Changes to a minibinder against the molybdopterin synthase sulfur carrier subunit

The target was the molybdopterin synthase sulfur carrier subunit from Pseudomonadota.

Target sequence: MFDSPVVSVHIPQALRSFAGGQHEIMASGDTVGEVLEAVGHEYPAIRSHLMSAEGDLQAGVAVFLGPRSIREMQGLATPIELAETLSIVPIGAV

Starting binder sequence: GLRMLQAVLDPKGEGRVHVALVFEREGKAGKEEYLIMAESYEEAVERVREKFAELIEEEEDEEDREELERNRDEVVRMVEEELERRRQ

Modelled complex:
């Protein structure tokens, strides 16, 4: 393996217009944070909904690696394994 | 006990659907979040019921269990309403 793992990023319905209507995007990175930054580089409007300017995850968004919330893992530093799915869910400011 | 803050239903195309559940536990900081991934709306109902059964089993207080049962019924209704809408 010469490259970081490639992961399928599921785009929630509320954000699809910012991703050209795509339901999922392929992105690579060694951690969740790196994957989300890669998505945000290609789709800046999505980045502003996902992350603060300082690179912290926005409070109104939950991120799951497979079925597990990254809040229960290492947050944005959570490592990506091959063939994982990353799901972005807008949850409001609760 | 657990208090449900939000349930989010996210259709994924090709009949697939995700259901996110967000809770807070009284007296504890932070949120408890669960994602239910299903290949059909019918499967989503089953998995929602299974997840709530797990959560209910962990609660000792009857009132806390009853609240989760109400939350379960509400989320099941959300999924079933979306299923009905898609059937036309």
């Amino acid at each position: 393996m010469f490259d970081s793992p490639v992961v399928s990023v599921h785009i929630p319905q509320a954000l699809r217009s910012f991703a050209g209507g795509q339901h999922e995007i392929m992105a690579s990175g060694d951690t969740v944070g790196e994957v989300l930054e890669a998505v945000g580089h290609e789709y800046p409007a999505i980045r502003s909904h996902l992350m603060s300017a300082e690179g912290d995850l926005q409070a109104g968004v939950a991120v799951f690696l497979g079925p597990r919330s990254i809040r229960e893992m290492q947050g944005l530093a959570t490592p990506i394994e091959l063939a994982e799915t990353l799901s972005i869910v807008p949850i409001g400011a609760v | 006990g657990l208090r449900m803050l939000q349930a989010v239903l996210d259709p994924k195309g090709e009949g697939r659907v995700h259901v996110a559940l967000v809770f807070e536990r009284e007296g504890k900081a932070g949120k408890e979040e669960y994602l239910i991934m299903a290949e059909s709306y019918e499967e989503a109902v089953e998995r929602v019921r299974e997840k709530f059964a797990e959560l209910i089993e962990e609660e000792e207080d009857e009132e806390d269990r009853e609240e989760l049962e109400r939350n379960r019924d509400e989320v099941v209704r959300m999924v079933e309403e979306e299923l009905e809408r898609r059937r036309q």

All structures and shifts in binding described here came from a computer model's assessment of predicted interfaces, and none was measured.

The first mutant combined K12->Y in the binder's first strand with Y34->G in its third, and was predicted to improve binding over the start. K12 had rested against target H10, with its positive charge near target R16. Tyrosine kept the H10 contact and reached target H23, plausibly trading repulsion for aromatic packing. Position 34 only grazed the target before and after, while binder H18 came to lie against target H10. Neither change was tested alone, and both entered the running best.

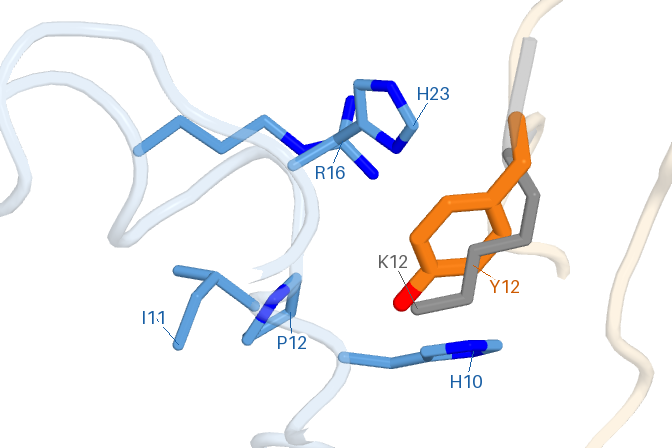
K12->Y is shown with the old side chain in gray, the new one in orange, and target residues including H10, R16 and H23 in blue. Each close-up shows one of several predicted models, with close polar atoms joined by dashes; the discussion ignores those that don't recur across predictions.

L35->G, in the third strand, was predicted to impair binding severely. The leucine had covered target F64 and P67 and shared a backbone hydrogen bond with P67. With glycine, the binder could not be placed reliably. Losing a hydrophobic side chain and loosening the strand could both have contributed. L35 stayed.

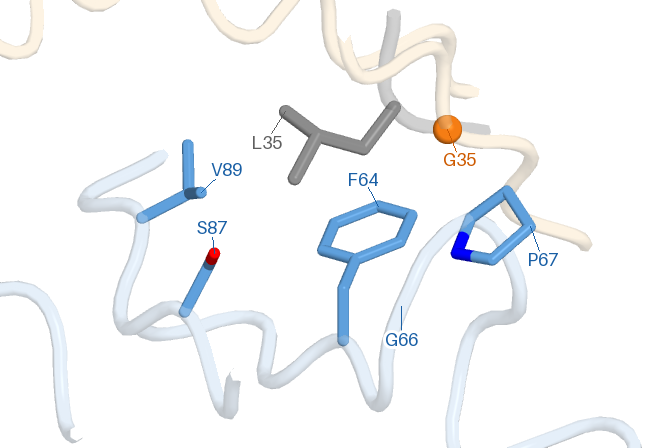
L35->G is shown beside target F64, G66 and P67.

A mutant pairing H18->Y in the second strand with E33->A in the third was inferior to the running best by the score. H18 had touched target H10, while E33 had packed against target F64 and R71, with a hydrogen bond to S69 and a salt bridge to R71. The model gave no dependable arrangement for the new complex, so the loss could not be traced to either change. Both were dropped.

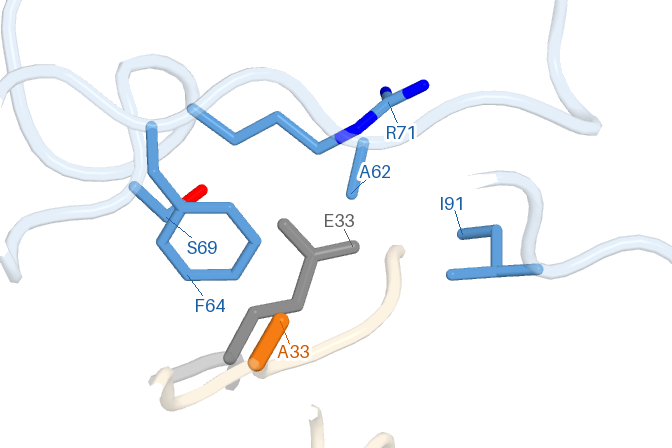
E33->A is shown with target F64, S69 and R71.

P11->D, in the first strand, was predicted to improve binding greatly. Proline had only skimmed target Q13 and R16, whereas aspartate made a backbone hydrogen bond to that arginine. Binder Y12 gained packing against target I11 and a backbone hydrogen bond to target H23, and the binder's own R16 formed a salt bridge with target E24, although binder D10 lost its bridge to target R16. Removing the proline ring may have let the strand settle more closely, and a negative charge probably suited the nearby target arginine. This mutant became the running best.

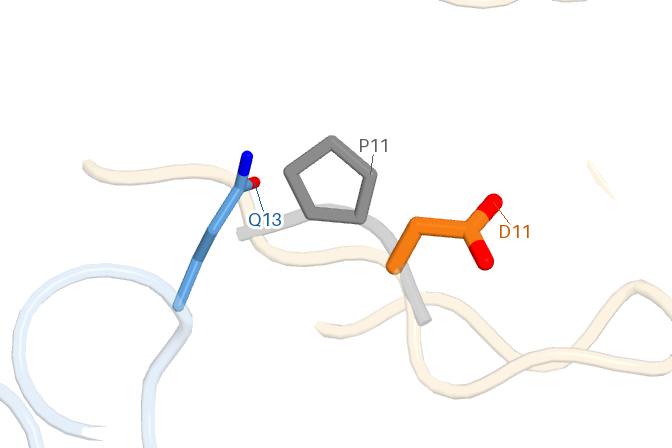
P11->D is shown next to target Q13.

With V22->F in the second strand, predicted binding was essentially unchanged. Valine had scarcely reached target I91, while phenylalanine spread across target A62, F64, V89 and I91. This hydrophobic patch evidently had room for a ring, but the contacts did not explain why the added packing brought no benefit. The running best kept V22.

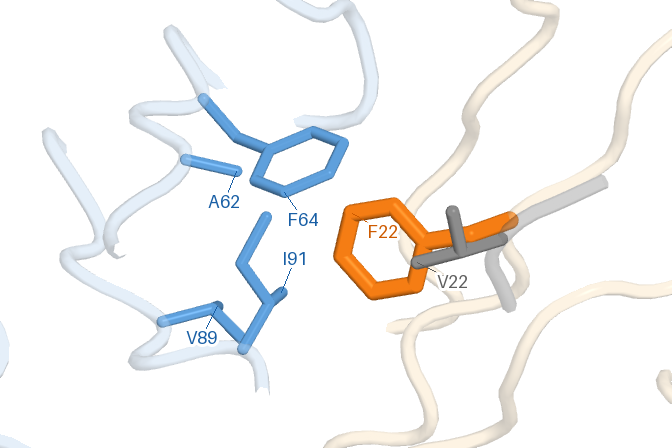
V22->F is shown among target A62, F64, V89 and I91.

Q6->R in the first strand and H18->N in the second together gave a mutant that was superior by the score. Arginine lay against target I91 as glutamine had, but its hydrogen bond went to the backbone of I91 instead of G92. Asparagine preserved the histidine's hydrogen bond to target H10 without the ring's packing, and binder V22 closed onto target I91. A better fit around I91 was a possible cause, though the two changes were not separated. Both were carried into the running best.

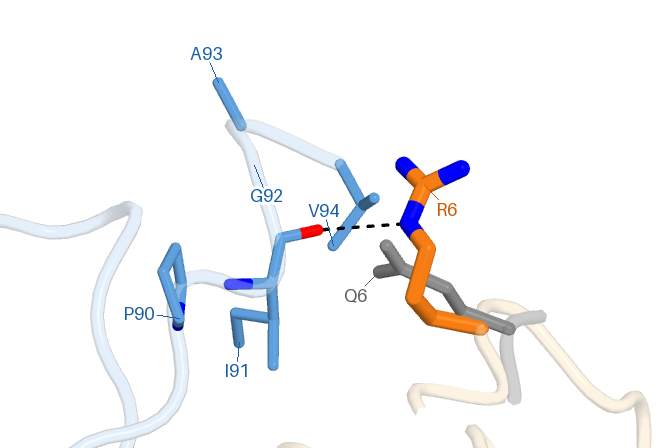
Q6->R is shown along the target stretch from P90 to V94.

The binder changes R16->K in the second strand and M37->S in the third were predicted to impair binding sharply, and were discarded. Binder R16 had formed a salt bridge with target E24, and M37 had rested on target G66 and T85. Neither replacement held a lasting contact, and binder N18 lost its hydrogen bond to target H10. Lysine kept the charge but perhaps lacked arginine's reach and geometry, while serine was probably too short to replace methionine.

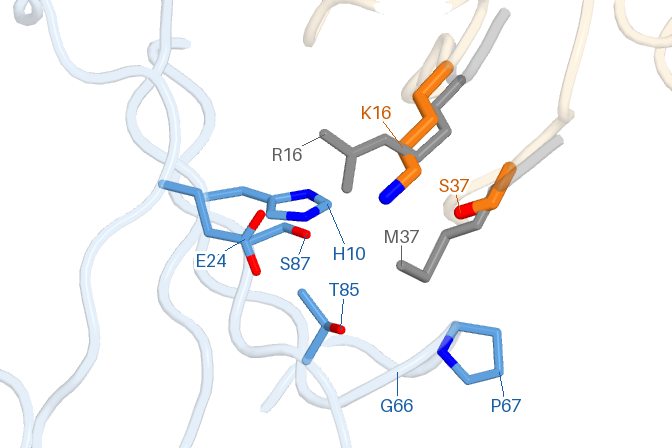
Binder M37->S and R16->K are shown with target H10, E24, G66 and T85.

Combining Y12->F with E33->G made a mutant far inferior by the score. Phenylalanine still met target H10 and H23, but lacked the tyrosine's packing on target R16 and its backbone hydrogen bond to H23. Glycine gave up the glutamate's bonds to target S69 and R71 and merely brushed F64 and E72. Binder L5 also left target V94. Polar contacts had gone at both sites, so either change could have mattered, and neither was kept.

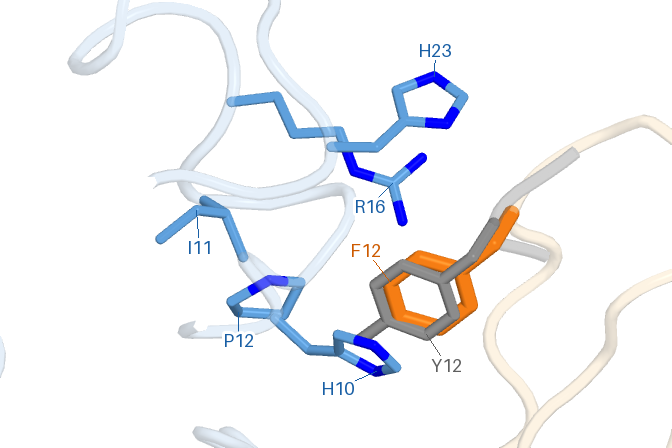
Y12->F is shown with target H10, R16 and H23.

Y12->F was then paired with G34->Y, restoring the starting residue at that position, and the pair was predicted to impair binding. F12 retained the backbone hydrogen bond to target H23 this time, but again missed target R16. Y34 hardly touched target F64, yet its neighbour L35 lost both its packing and its backbone hydrogen bond with target P67, and binder A20 came away from F64. The bulkier residue may have shifted the third strand, although its effect was not isolated. The running best stood.

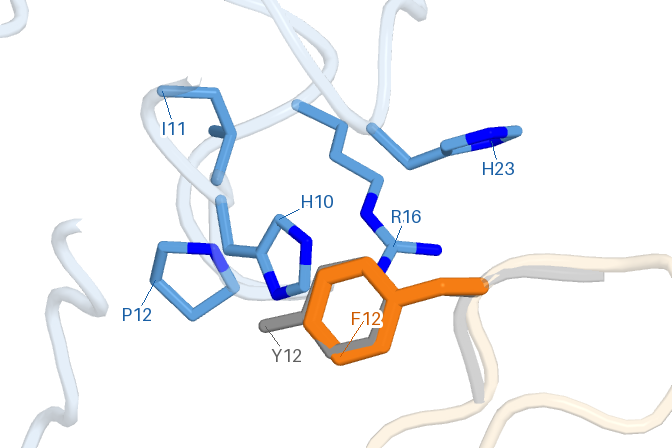
Y12->F is shown near target H10, I11, P12, R16 and H23.

On its own, E33->L was predicted to impair binding heavily. Leucine packed against target F64 and R71 but could not reproduce the hydrogen bond to S69 or the salt bridge to R71. Binder L5, V8 and A20 also lost their respective contacts with target V94, V89 and F64. This single change suggested that hydrophobic contact was no substitute for the carboxylate, which may have helped align the wider sheet. E33 was retained.

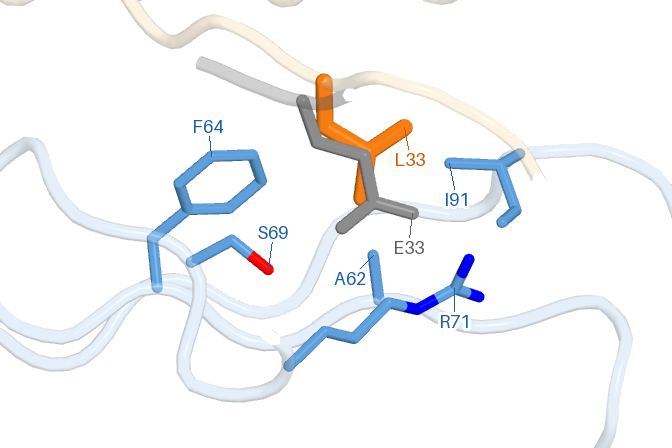
E33->L is shown beside target F64, S69 and R71.

The mutant carrying Y12->F and E33->V was far inferior by the score and was set aside. F12 held on to target H10 and H23 but not R16. Valine touched target F64 and I91, leaving S69 and R71 without their glutamate partner. Binder L5 and V8 slipped off target V94 and V89, and binder N18 lost its bond to target H10. The pattern resembled that of E33->L, though Y12->F may have added to it.

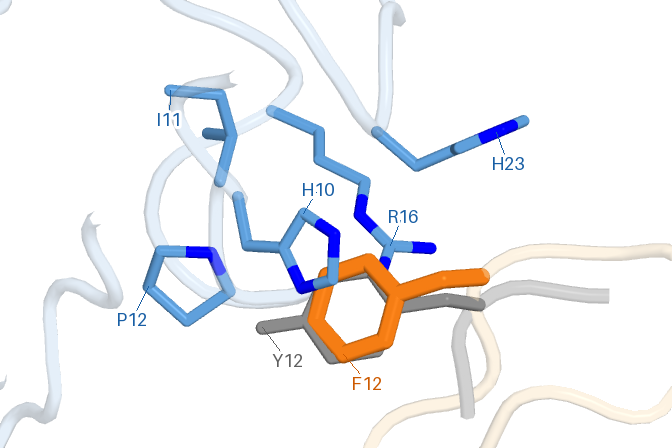
Y12->F is shown against target residues including H10, P12 and H23.

For D10->L in the first strand, the predicted impairment of binding was large. Aspartate had packed on target P12 and made a hydrogen bond to the backbone of target Q13. Leucine kept P12 and added target V89, but the Q13 bond disappeared, as did the bond from binder N18 to target H10. A hydrogen bond acceptor seemed to be worth more here than extra nonpolar surface, and D10 remained.

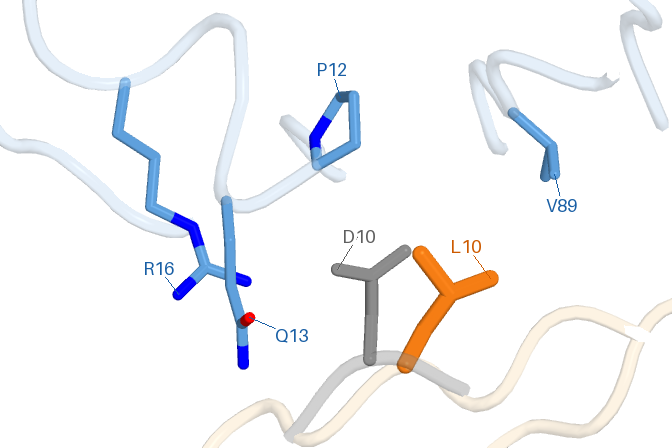
D10->L is shown with target P12, Q13, R16 and V89.

E33->A together with E39->V, in a binder loop, was inferior by the score and was not adopted. Position 39 had no persistent contact in either form. Alanine still touched target F64 but could not bond to S69 or R71. Binder K31 gained target I91, while binder L5, V8 and A20 lost packing on target V94, V89 and F64. The missing carboxylate was the likelier cause, but the contacts left it unclear why this loss was milder than with leucine.

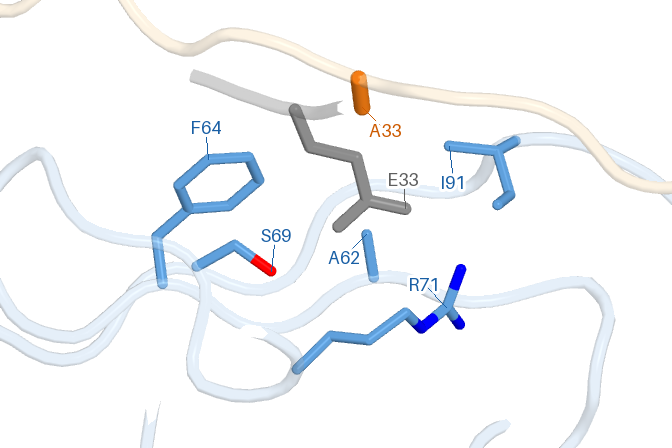
E33->A is shown among target A62, F64, S69, R71 and I91.

L5->R in the first strand, made alongside E33->H, was predicted to impair binding greatly. Leucine had lain on target V94, whereas arginine found no stable partner. Histidine packed against target F64 and R71 without the glutamate's polar bonds. Binder A20 also parted from F64, and binder L35 lost its backbone bond to target P67. Either a poor match for the hydrophobic V94 or the absent negative charge could have contributed, and both changes were dropped.

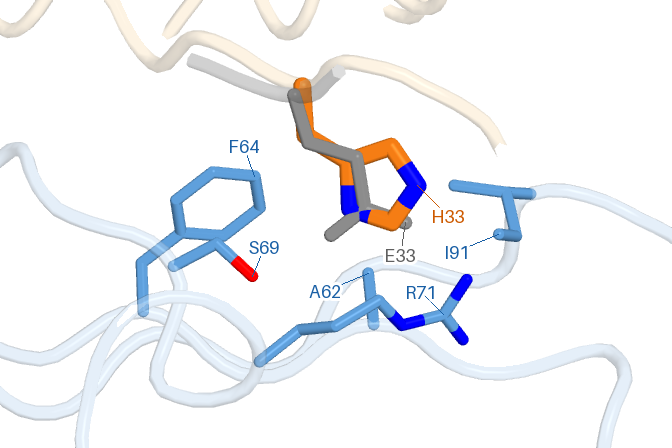
E33->H is shown next to target F64, S69 and R71.

A mutant with R6->L in the first strand and A20->M in the second proved far inferior by the score. Leucine stayed against target I91, but its side chain could not donate a hydrogen bond to that residue's backbone. Methionine kept the alanine's contacts with target F64 and V89 and extended to I91, which binder V22 no longer reached. The lost bond, crowding by methionine, or both may have been responsible. R6 and A20 stayed.

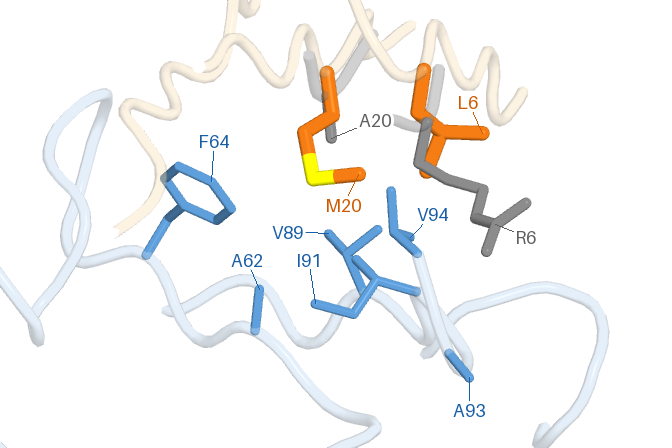
A20->M and R6->L are shown with target F64, V89 and I91.

G13->H in the first strand and L35->T in the third were jointly predicted to impair binding severely. G13 had made only glancing contact with target H23, while L35 had engaged target F64 and P67. No trustworthy bound structure emerged, so the new contacts could not be read. A shorter, more polar residue at 35 may have suited that patch poorly, but histidine at 13 could also have interfered. Neither change went forward.

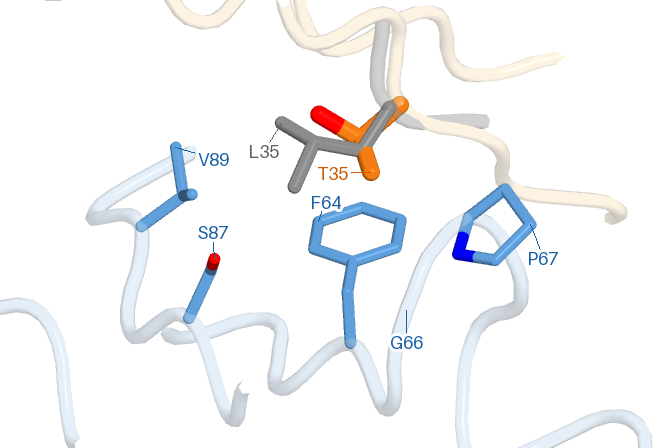
L35->T is shown near target F64, G66 and P67.

Making E33->A and L35->G together left the binder far inferior by the score, and the mutant was rejected. The pair stripped the third strand of the side chains that had bonded to target S69 and R71 and covered target F64 and P67. The model could not settle on a placement, as had happened with L35->G alone.

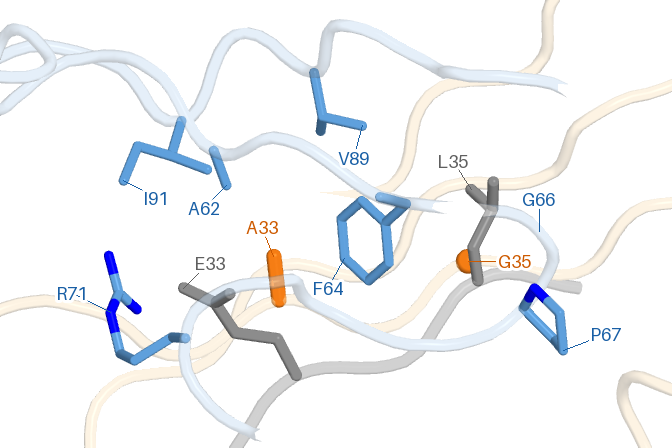
E33->A and L35->G are shown with target F64, P67 and R71.

D10->E with N18->S was about level with the running best by the score. Glutamate preserved the contact with target P12 and the bond to the Q13 backbone, and added a salt bridge to target R16. Serine lost the asparagine's bond to target H10. Elsewhere, binder V8 gained target I91 and binder E33 made a backbone hydrogen bond to target E72, while binder Y12 and A20 lost packing on target H23 and V89. Gains and losses may have cancelled, and the running best was left as it was.

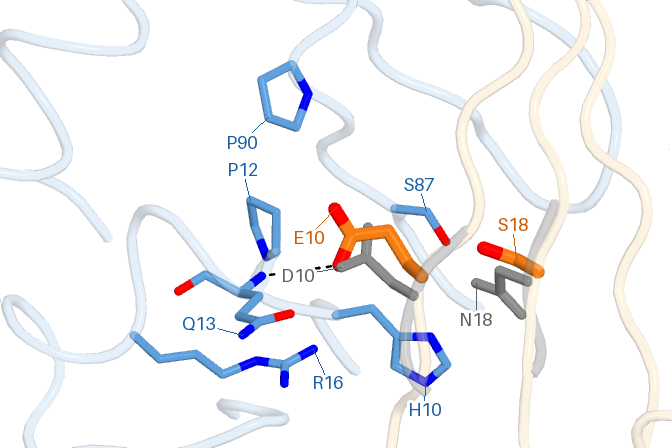
D10->E and N18->S are shown with target H10, P12, Q13 and R16.

D11->S combined with E33->K was predicted to impair binding by a wide margin, and was not kept. Serine maintained the aspartate's backbone hydrogen bond to target R16. Lysine packed against target A62, F64, S69 and I91 and made a backbone hydrogen bond to E72, and binder V8 gained target I91. However, the hydrogen bond to target S69 was gone, and a positive charge now sat beside target R71 in place of the salt bridge. That reversal probably outweighed the added packing, although a cost from D11->S could not be excluded.

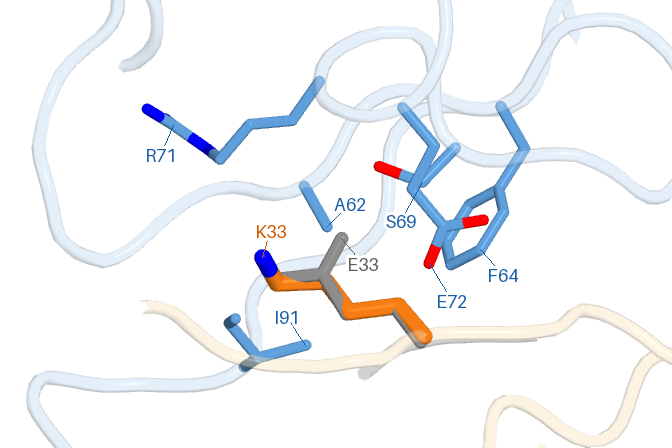
E33->K is shown among target F64, S69, R71 and E72.

The best design overall carried Q6->R, P11->D, K12->Y, H18->N and Y34->G. It was far superior to the start by the score, and its interface was predicted with confidence.

Final binder sequence: GLRMLRAVLDDYGEGRVNVALVFEREGKAGKEEGLIMAESYEEAVERVREKFAELIEEEEDEEDREELERNRDEVVRMVEEELERRRQ

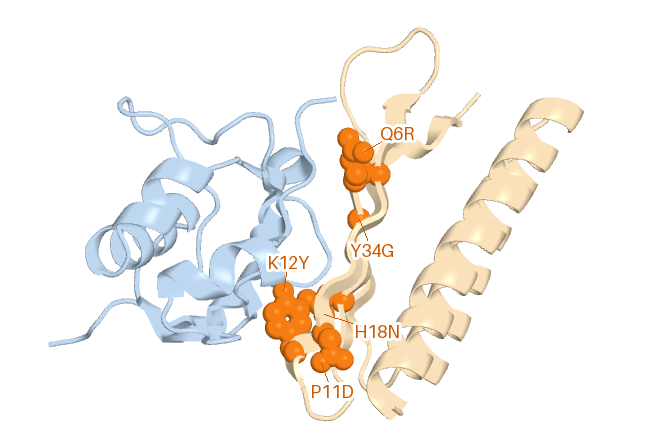
The whole final complex is shown with the target in pale blue, the binder in pale orange, and the side chains that differ from the start as orange spheres.

Taken together, the predictions favored a third strand with glutamate at 33, facing target S69 and R71, and leucine at 35, over target F64 and P67. In the first strand they favored an acidic residue at 10 to bond with the target Q13 backbone, and aspartate over proline at 11. Each of these preferences had support from a single change. On the weaker evidence of paired changes, they favored tyrosine at 12 against target H10, R16 and H23, a hydrogen bond donor such as arginine at 6 for the target I91 backbone, and glycine at 34. The same kind of evidence supported keeping binder R16 opposite target E24, binder M37 on target G66 and T85, and binder L5 on target V94, with a small residue at 20 and a compact polar one at 18.

The predictions disfavored replacing E33 with a nonpolar or positive residue, shortening L35, or trading the hydrogen bond at binder position 10 for hydrophobic bulk. Extra packing around target F64, V89 and I91 was not enough by itself: it made no clear difference at binder position 22, and did not rescue mutants that had lost the polar bonds at 6, 10 or 33.